Biochemist: The target is a phage integrase SAM-like domain-containing protein from Bacilli, possibly just one domain of it: MSKRPRLFAGYFLEWIETYKVGAIRDISVSKYYIAHKHLTEICPDLTIDKLDRKAYQSILNEYALTHERQTTMDFHHQIGSCVRDMYHEGLIKRDPTYKAMK

The starting design is an 82-residue minibinder: MSDAEFFGFESDEEFDAVRSEFSSEFEEAVSRDVESEDEYESIFLSTQERVIRRFSARQRRALYRAFYADFSEMSEERRRRR

How does it sit?

Structural biologist: Its third and fourth helices face the target. Helix 3 runs along the target's Ile27, Ser30 and Ile34 and reaches the region around Thr66 and His67. Helix 4 stretches from the target's Val21 past Tyr33 to Lys37 and Glu41. These structures are computed, not measured, and every effect comes from comparing predicted interfaces.

Biochemist: The first mutant changes the binder's isoleucine 52 to valine and serine 75 to arginine. How does it fare?

Structural biologist: It ranks better and becomes the parent. In helix 4, Ser75 hydrogen-bonds to the target's Lys37, whereas the longer Arg75 lies against that lysine and forms a salt bridge with the target's Glu41. The binder's Ser72 and Glu76 pick up polar contacts with Lys37, while its Phe71 lets go. Neither residue at position 52 steadily touches the target, so arginine is the likelier cause, though the substitutions aren't separated.

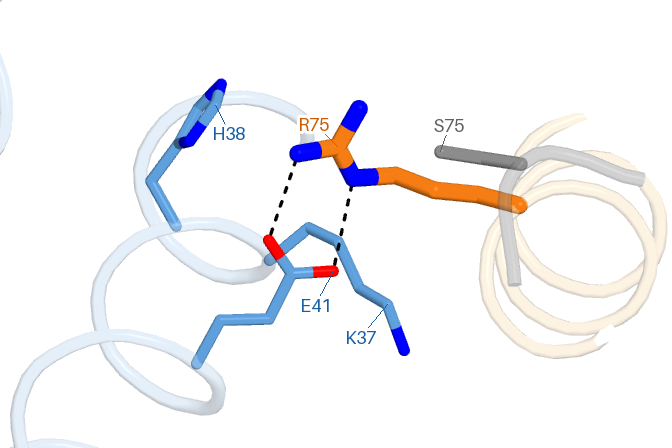
Serine 75 to arginine beside the target's Lys37, His38 and Glu41, with the old side chain gray, the new one orange and target residues blue. These views use one predicted model apiece and draw its polar contacts as dashes; the text goes by what most predictions agree on, which may be fewer bonds.

Biochemist: What about arginine 61 to isoleucine with arginine 79 to tryptophan?

Structural biologist: Predicted affinity falls sharply, and the mutant has no reliable placement on the target. In the parent, Arg61 rests on the target's Val21 and Arg79 pairs with its Glu41. Tryptophan cannot supply that charge, but either substitution could be responsible.

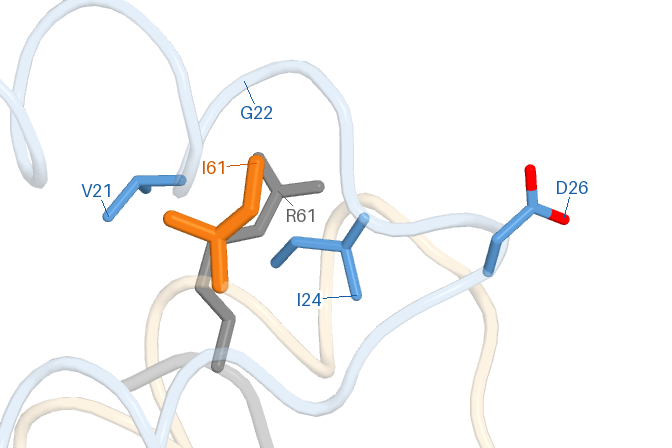
Arginine 61 to isoleucine, with the target's Val21, Gly22, Ile24 and Asp26.

Biochemist: And serine 72 to asparagine?

Structural biologist: That ranks far worse, leaving the binding mode uncertain. Ser72, in helix 4, sits against the target's Lys37 and hydrogen-bonds to it. Asparagine can accept hydrogen bonds too, so I suspect its extra bulk is the difficulty.

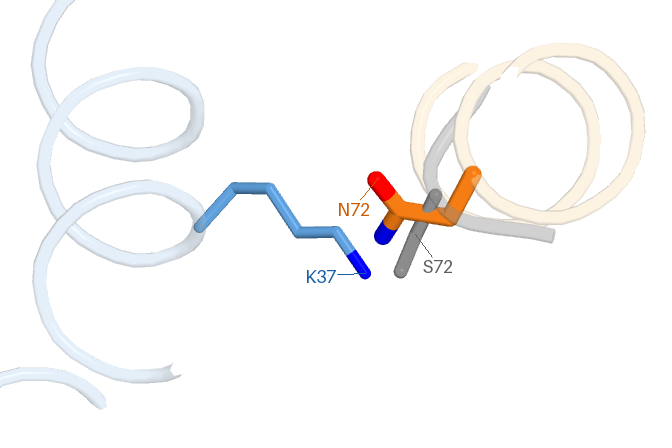
Serine 72 to asparagine, next to the target's Lys37.

Biochemist: Suppose the binder's glutamate 41 goes to tyrosine and serine 72 to glutamine.

Structural biologist: The result is a much poorer predicted binder, with no trustworthy complex. The binder's Glu41, in helix 3, touches the target's Ile34 and hydrogen-bonds to His38 and His67. A bulky phenol may not reproduce that arrangement, and glutamine may crowd the target's Lys37. Their effects can't be told apart.

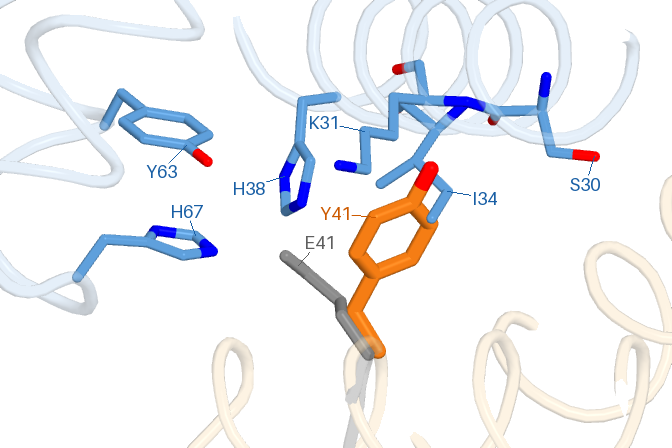
Glutamate 41 to tyrosine, laid onto the parent's pose near the target's Ile34, His38, Tyr63 and His67.

Biochemist: What does glutamine 48 to asparagine do?

Structural biologist: It lowers predicted affinity greatly, and no convincing arrangement emerges. Gln48 reaches from helix 3 to hydrogen-bond with the target's Ser30. Asparagine carries the same amide on a chain one carbon shorter, which may leave it out of range.

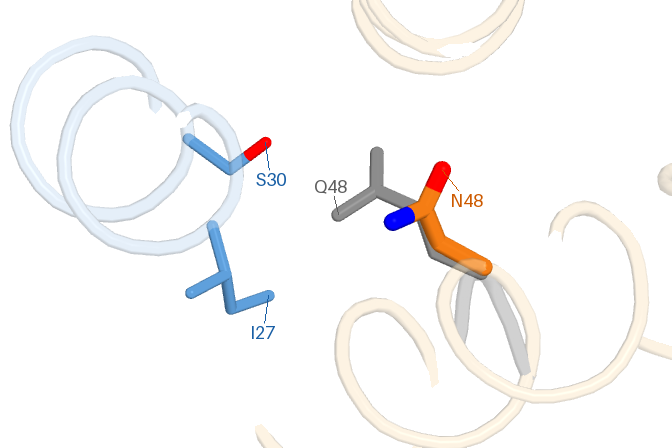
Glutamine 48 to asparagine, overlaid on the parent's pose with the target's Ile27 and Ser30.

Biochemist: How about leucine 45 to valine?

Structural biologist: This mutant ranks far below the parent and can't be placed with confidence. Leu45, in helix 3, nestles among the target's Ile27, Lys31 and Ile34. Valine is hydrophobic too, but it is shorter and less suited to a helix, so it probably fills that space poorly.

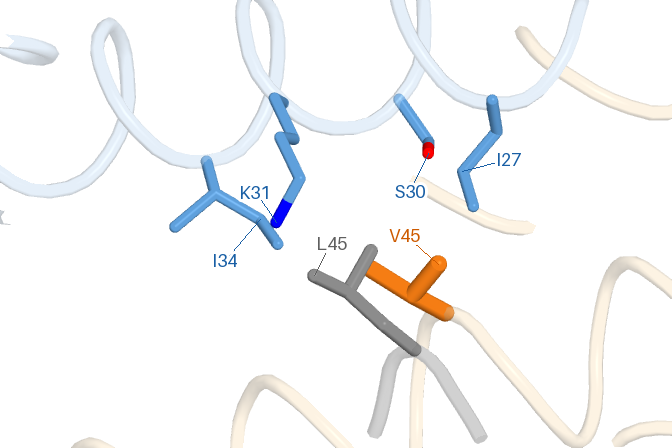
Leucine 45 to valine among the target's Ile27, Ser30, Lys31 and Ile34.

Biochemist: And tyrosine 68 to methionine?

Structural biologist: Predicted affinity is much lower, and the docking becomes unreliable. Tyr68, in helix 4, lies against the target's Tyr33 and Lys37 and hydrogen-bonds to their backbone and to His36. Methionine offers a nonpolar surface, but lacks the ring and hydroxyl that seem to anchor this spot.

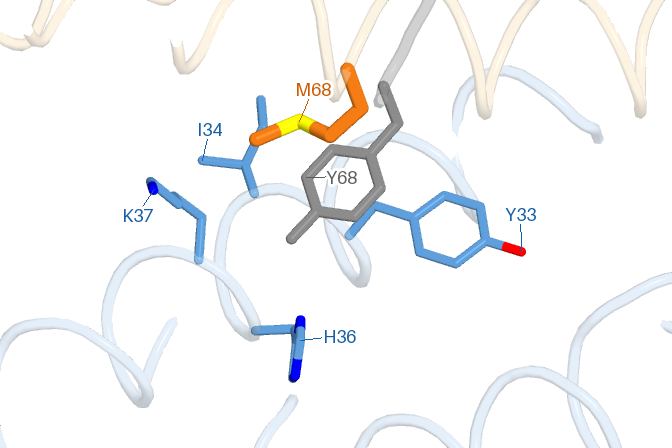
Tyrosine 68 to methionine, with the target's Tyr33, Ile34, His36 and Lys37.

Biochemist: What happens with arginine 75 to isoleucine?

Structural biologist: It ranks far worse, with no dependable model of the complex. Isoleucine can neither form arginine's salt bridge to the target's Glu41 nor hydrogen-bond to Lys37 as the original serine does. A branched, nonpolar group plausibly suits this charged patch badly.

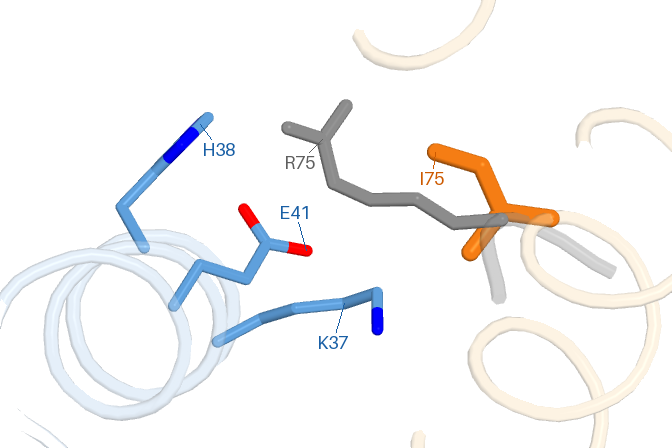
Arginine 75 to isoleucine, near the target's Lys37, His38 and Glu41.

Biochemist: What of phenylalanine 44 to glycine?

Structural biologist: That is a far poorer predicted binder, whose position is unresolved. Phe44 covers the target's Ile34. Glycine removes the hydrophobic ring and may also loosen helix 3.

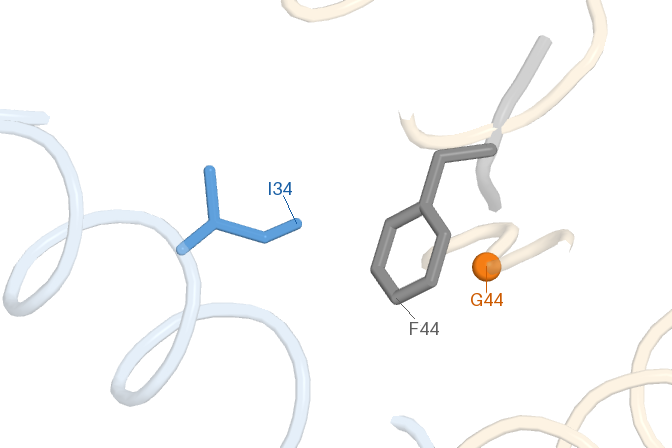
Phenylalanine 44 to glycine, beside the target's Ile34.

Biochemist: And arginine 65 to histidine?

Structural biologist: Predicted affinity drops steeply, and the fit is no longer well defined. From helix 4, Arg65 leans on the target's Tyr33 and forms a salt bridge with Glu17. Histidine is shorter and mostly neutral, so it probably can't maintain that pairing.

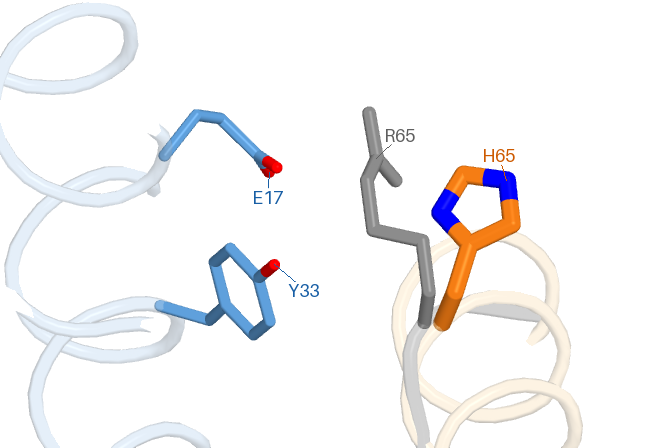
Arginine 65 to histidine, superposed on the parent's pose with the target's Glu17 and Tyr33.

Biochemist: Take the binder's glutamate 41 to isoleucine, together with tyrosine 64 to isoleucine.

Structural biologist: The pair ranks much worse and yields no credible pose. Isoleucine 41 cannot make glutamate's hydrogen bonds to the target's His38 and His67. In helix 4, the other substitution replaces a ring that touches the target's Asp26. Either might account for the loss.

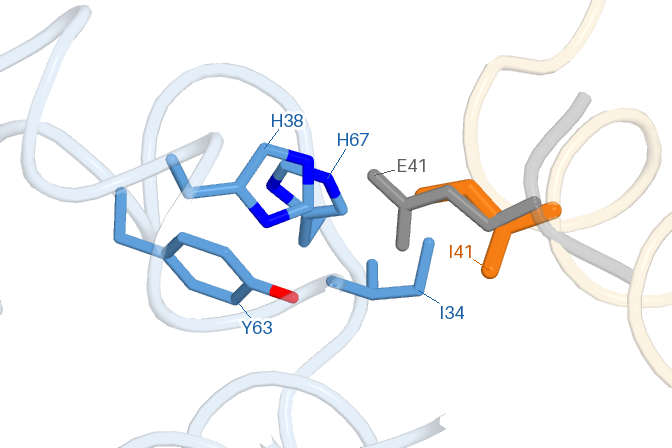
Glutamate 41 to isoleucine, with the target's Ile34, His38, Tyr63 and His67.

Biochemist: What about the binder's glutamate 37 to aspartate?

Structural biologist: Predicted affinity rises, and this mutant becomes the parent. Glu37, in helix 3, rests against the target's Thr66 and His67. Asp37 keeps those contacts and adds a hydrogen bond to Thr66, presumably because the shorter chain positions its carboxylate better. The binder's Asp38 also gains a hydrogen bond to the target's Thr71, and its Arg61 a salt bridge to Asp26.

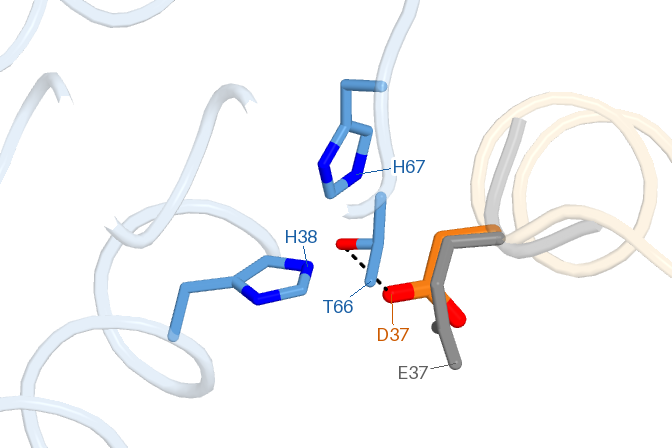
Glutamate 37 to aspartate, with the target's His38, Thr66 and His67.

Biochemist: How does arginine 79 to lysine compare?

Structural biologist: It is a much poorer predicted binder, without a settled orientation. Arg79 lies against the target's Glu41 and forms a salt bridge with it. Lysine keeps the charge, so arginine's reach and broad guanidinium group may be what matter. That would also fit the earlier tryptophan mutant.

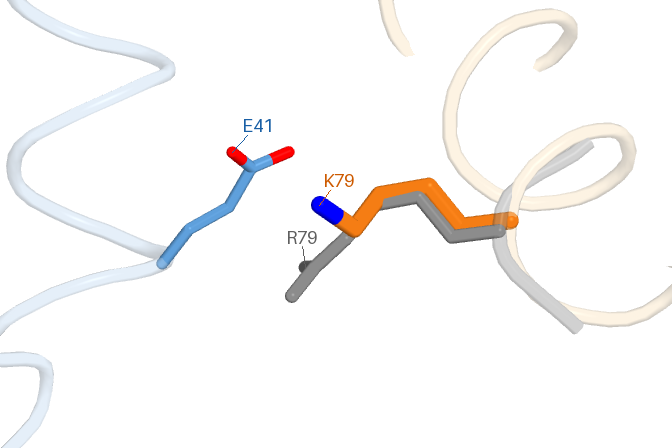
Arginine 79 to lysine, beside the target's Glu41.

Biochemist: And the binder's aspartate 38 to asparagine?

Structural biologist: It ranks far worse, and its placement is doubtful. Asp38, in helix 3, touches the target's His67 and hydrogen-bonds to Thr71 and the backbone of Glu68. Neutralizing it should ease repulsion from Glu68, but the carboxylate's strength as a hydrogen-bond acceptor apparently counts for more.

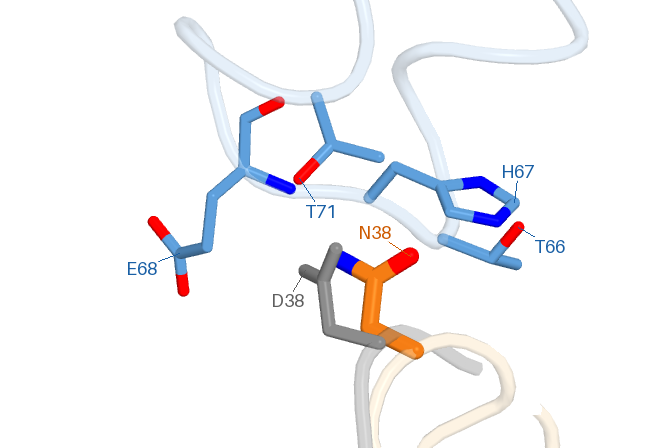
Aspartate 38 to asparagine, set on the parent's pose with the target's Thr66, His67, Glu68 and Thr71.

Biochemist: What about arginine 75 to asparagine?

Structural biologist: Predicted affinity is far lower, with no clear binding mode. Asparagine is polar but lacks the length and charge for arginine's salt bridge to the target's Glu41. The starting serine lacks them too, so that contact doesn't fully explain so large a drop.

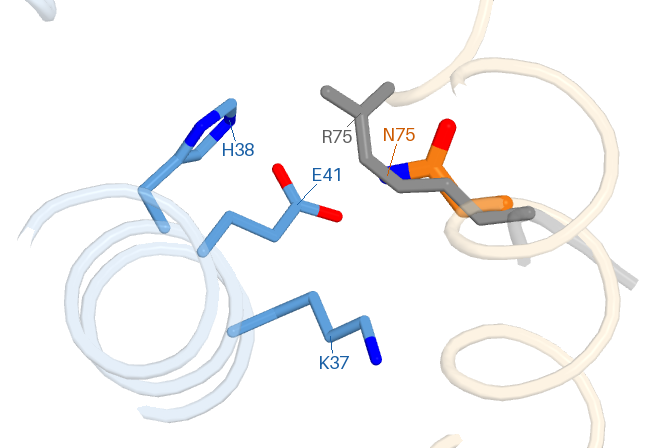
Arginine 75 to asparagine, placed on the parent's pose near the target's Lys37, His38 and Glu41.

Biochemist: And tyrosine 64 to leucine?

Structural biologist: It is a better predicted binder and takes over as parent. Tyr64 touches the target's Asp26, while Leu64 meets both Asp26 and Val29, a natural partner for an aliphatic side chain. The binder's Arg60 replaces Arg61 in the salt bridge to Asp26, and its Glu49 loses contact with the target's Ile27. Leucine may simply fit more snugly. Isoleucine appears here only alongside another substitution, so its own effect is unknown.

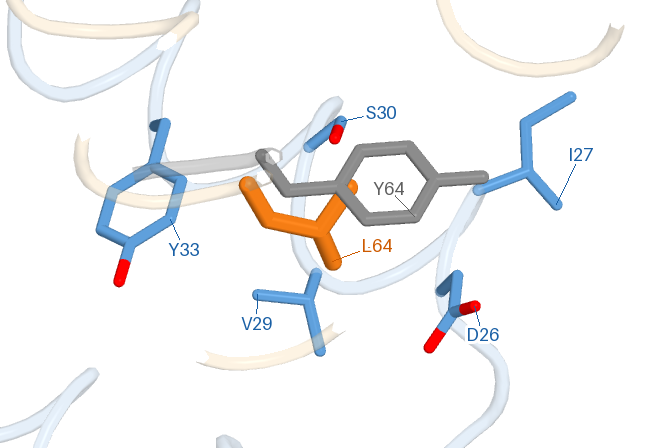
Tyrosine 64 to leucine, with the target's Asp26, Ile27, Val29, Ser30 and Tyr33.

Biochemist: What does alanine 57 to lysine do?

Structural biologist: Predicted affinity is essentially unchanged, so the parent stays. Neither side chain makes lasting contact with the target from this part of helix 4, so the added charge seems to find no partner. The binder's Leu64 loses its contact with the target's Val29, at no evident cost.

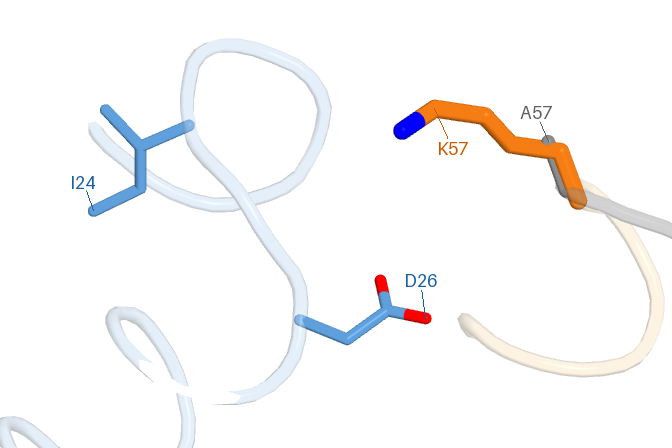
Alanine 57 to lysine, with the target's Ile24 and Asp26.

Biochemist: And serine 72 to isoleucine?

Structural biologist: It ranks far worse, and the complex can't be modelled reliably. Isoleucine gives up serine's hydrogen bond to the target's Lys37 and adds bulk. Along with the asparagine and glutamine mutants, this suggests there is little room here.

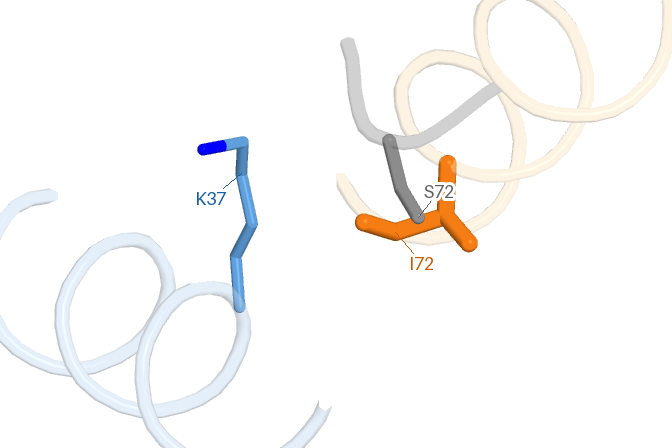
Serine 72 to isoleucine, next to the target's Lys37.

Biochemist: Which design comes out on top?

Structural biologist: The one combining isoleucine 52 to valine, serine 75 to arginine, glutamate 37 to aspartate and tyrosine 64 to leucine. It ranks far better than the start, and its interface is predicted with confidence: MSDAEFFGFESDEEFDAVRSEFSSEFEEAVSRDVESDDEYESIFLSTQERVVRRFSARQRRALLRAFYADFSEMREERRRRR

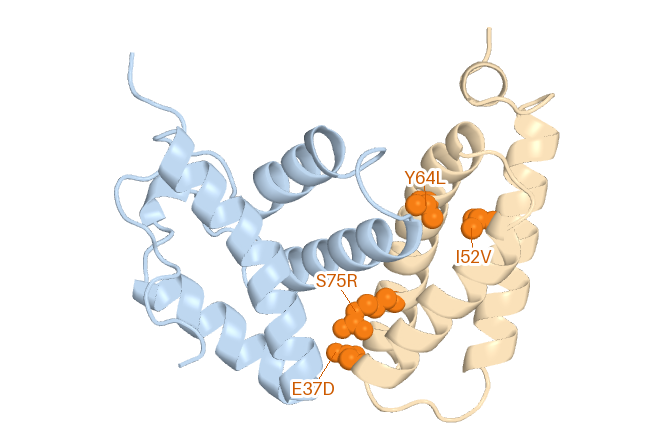
The final complex, with the target pale blue, the binder pale orange and side chains that differ from the start as orange spheres.

Biochemist: So what does this target want from a binder?

Structural biologist: On helix 3, the predictions favor short carboxylates at 37 and 38 against the target's stretch from Thr66 to Thr71. They favor Phe44 and Leu45 covering the target's Ile34, and Gln48 reaching its Ser30. The binder's Glu41 links the target's His38 and His67, though it is never varied alone.

On helix 4, they favor leucine at 64 by the target's Val29, tyrosine at 68 for packing and hydrogen bonds around Tyr33 and His36, and a small serine at 72 beside Lys37. Arginines suit the target's acidic residues, with Arg60 at Asp26, Arg65 at Glu17, and Arg75 and Arg79 at Glu41.

They argue against enlarging position 72, shrinking 44, 45 or 48, removing the tyrosine at 68, neutralizing 38, or replacing the arginines at 65, 75 and 79. Keeping the chemical class is no safeguard, as lysine at 79 shows, because this surface appears to demand the right length and shape as well.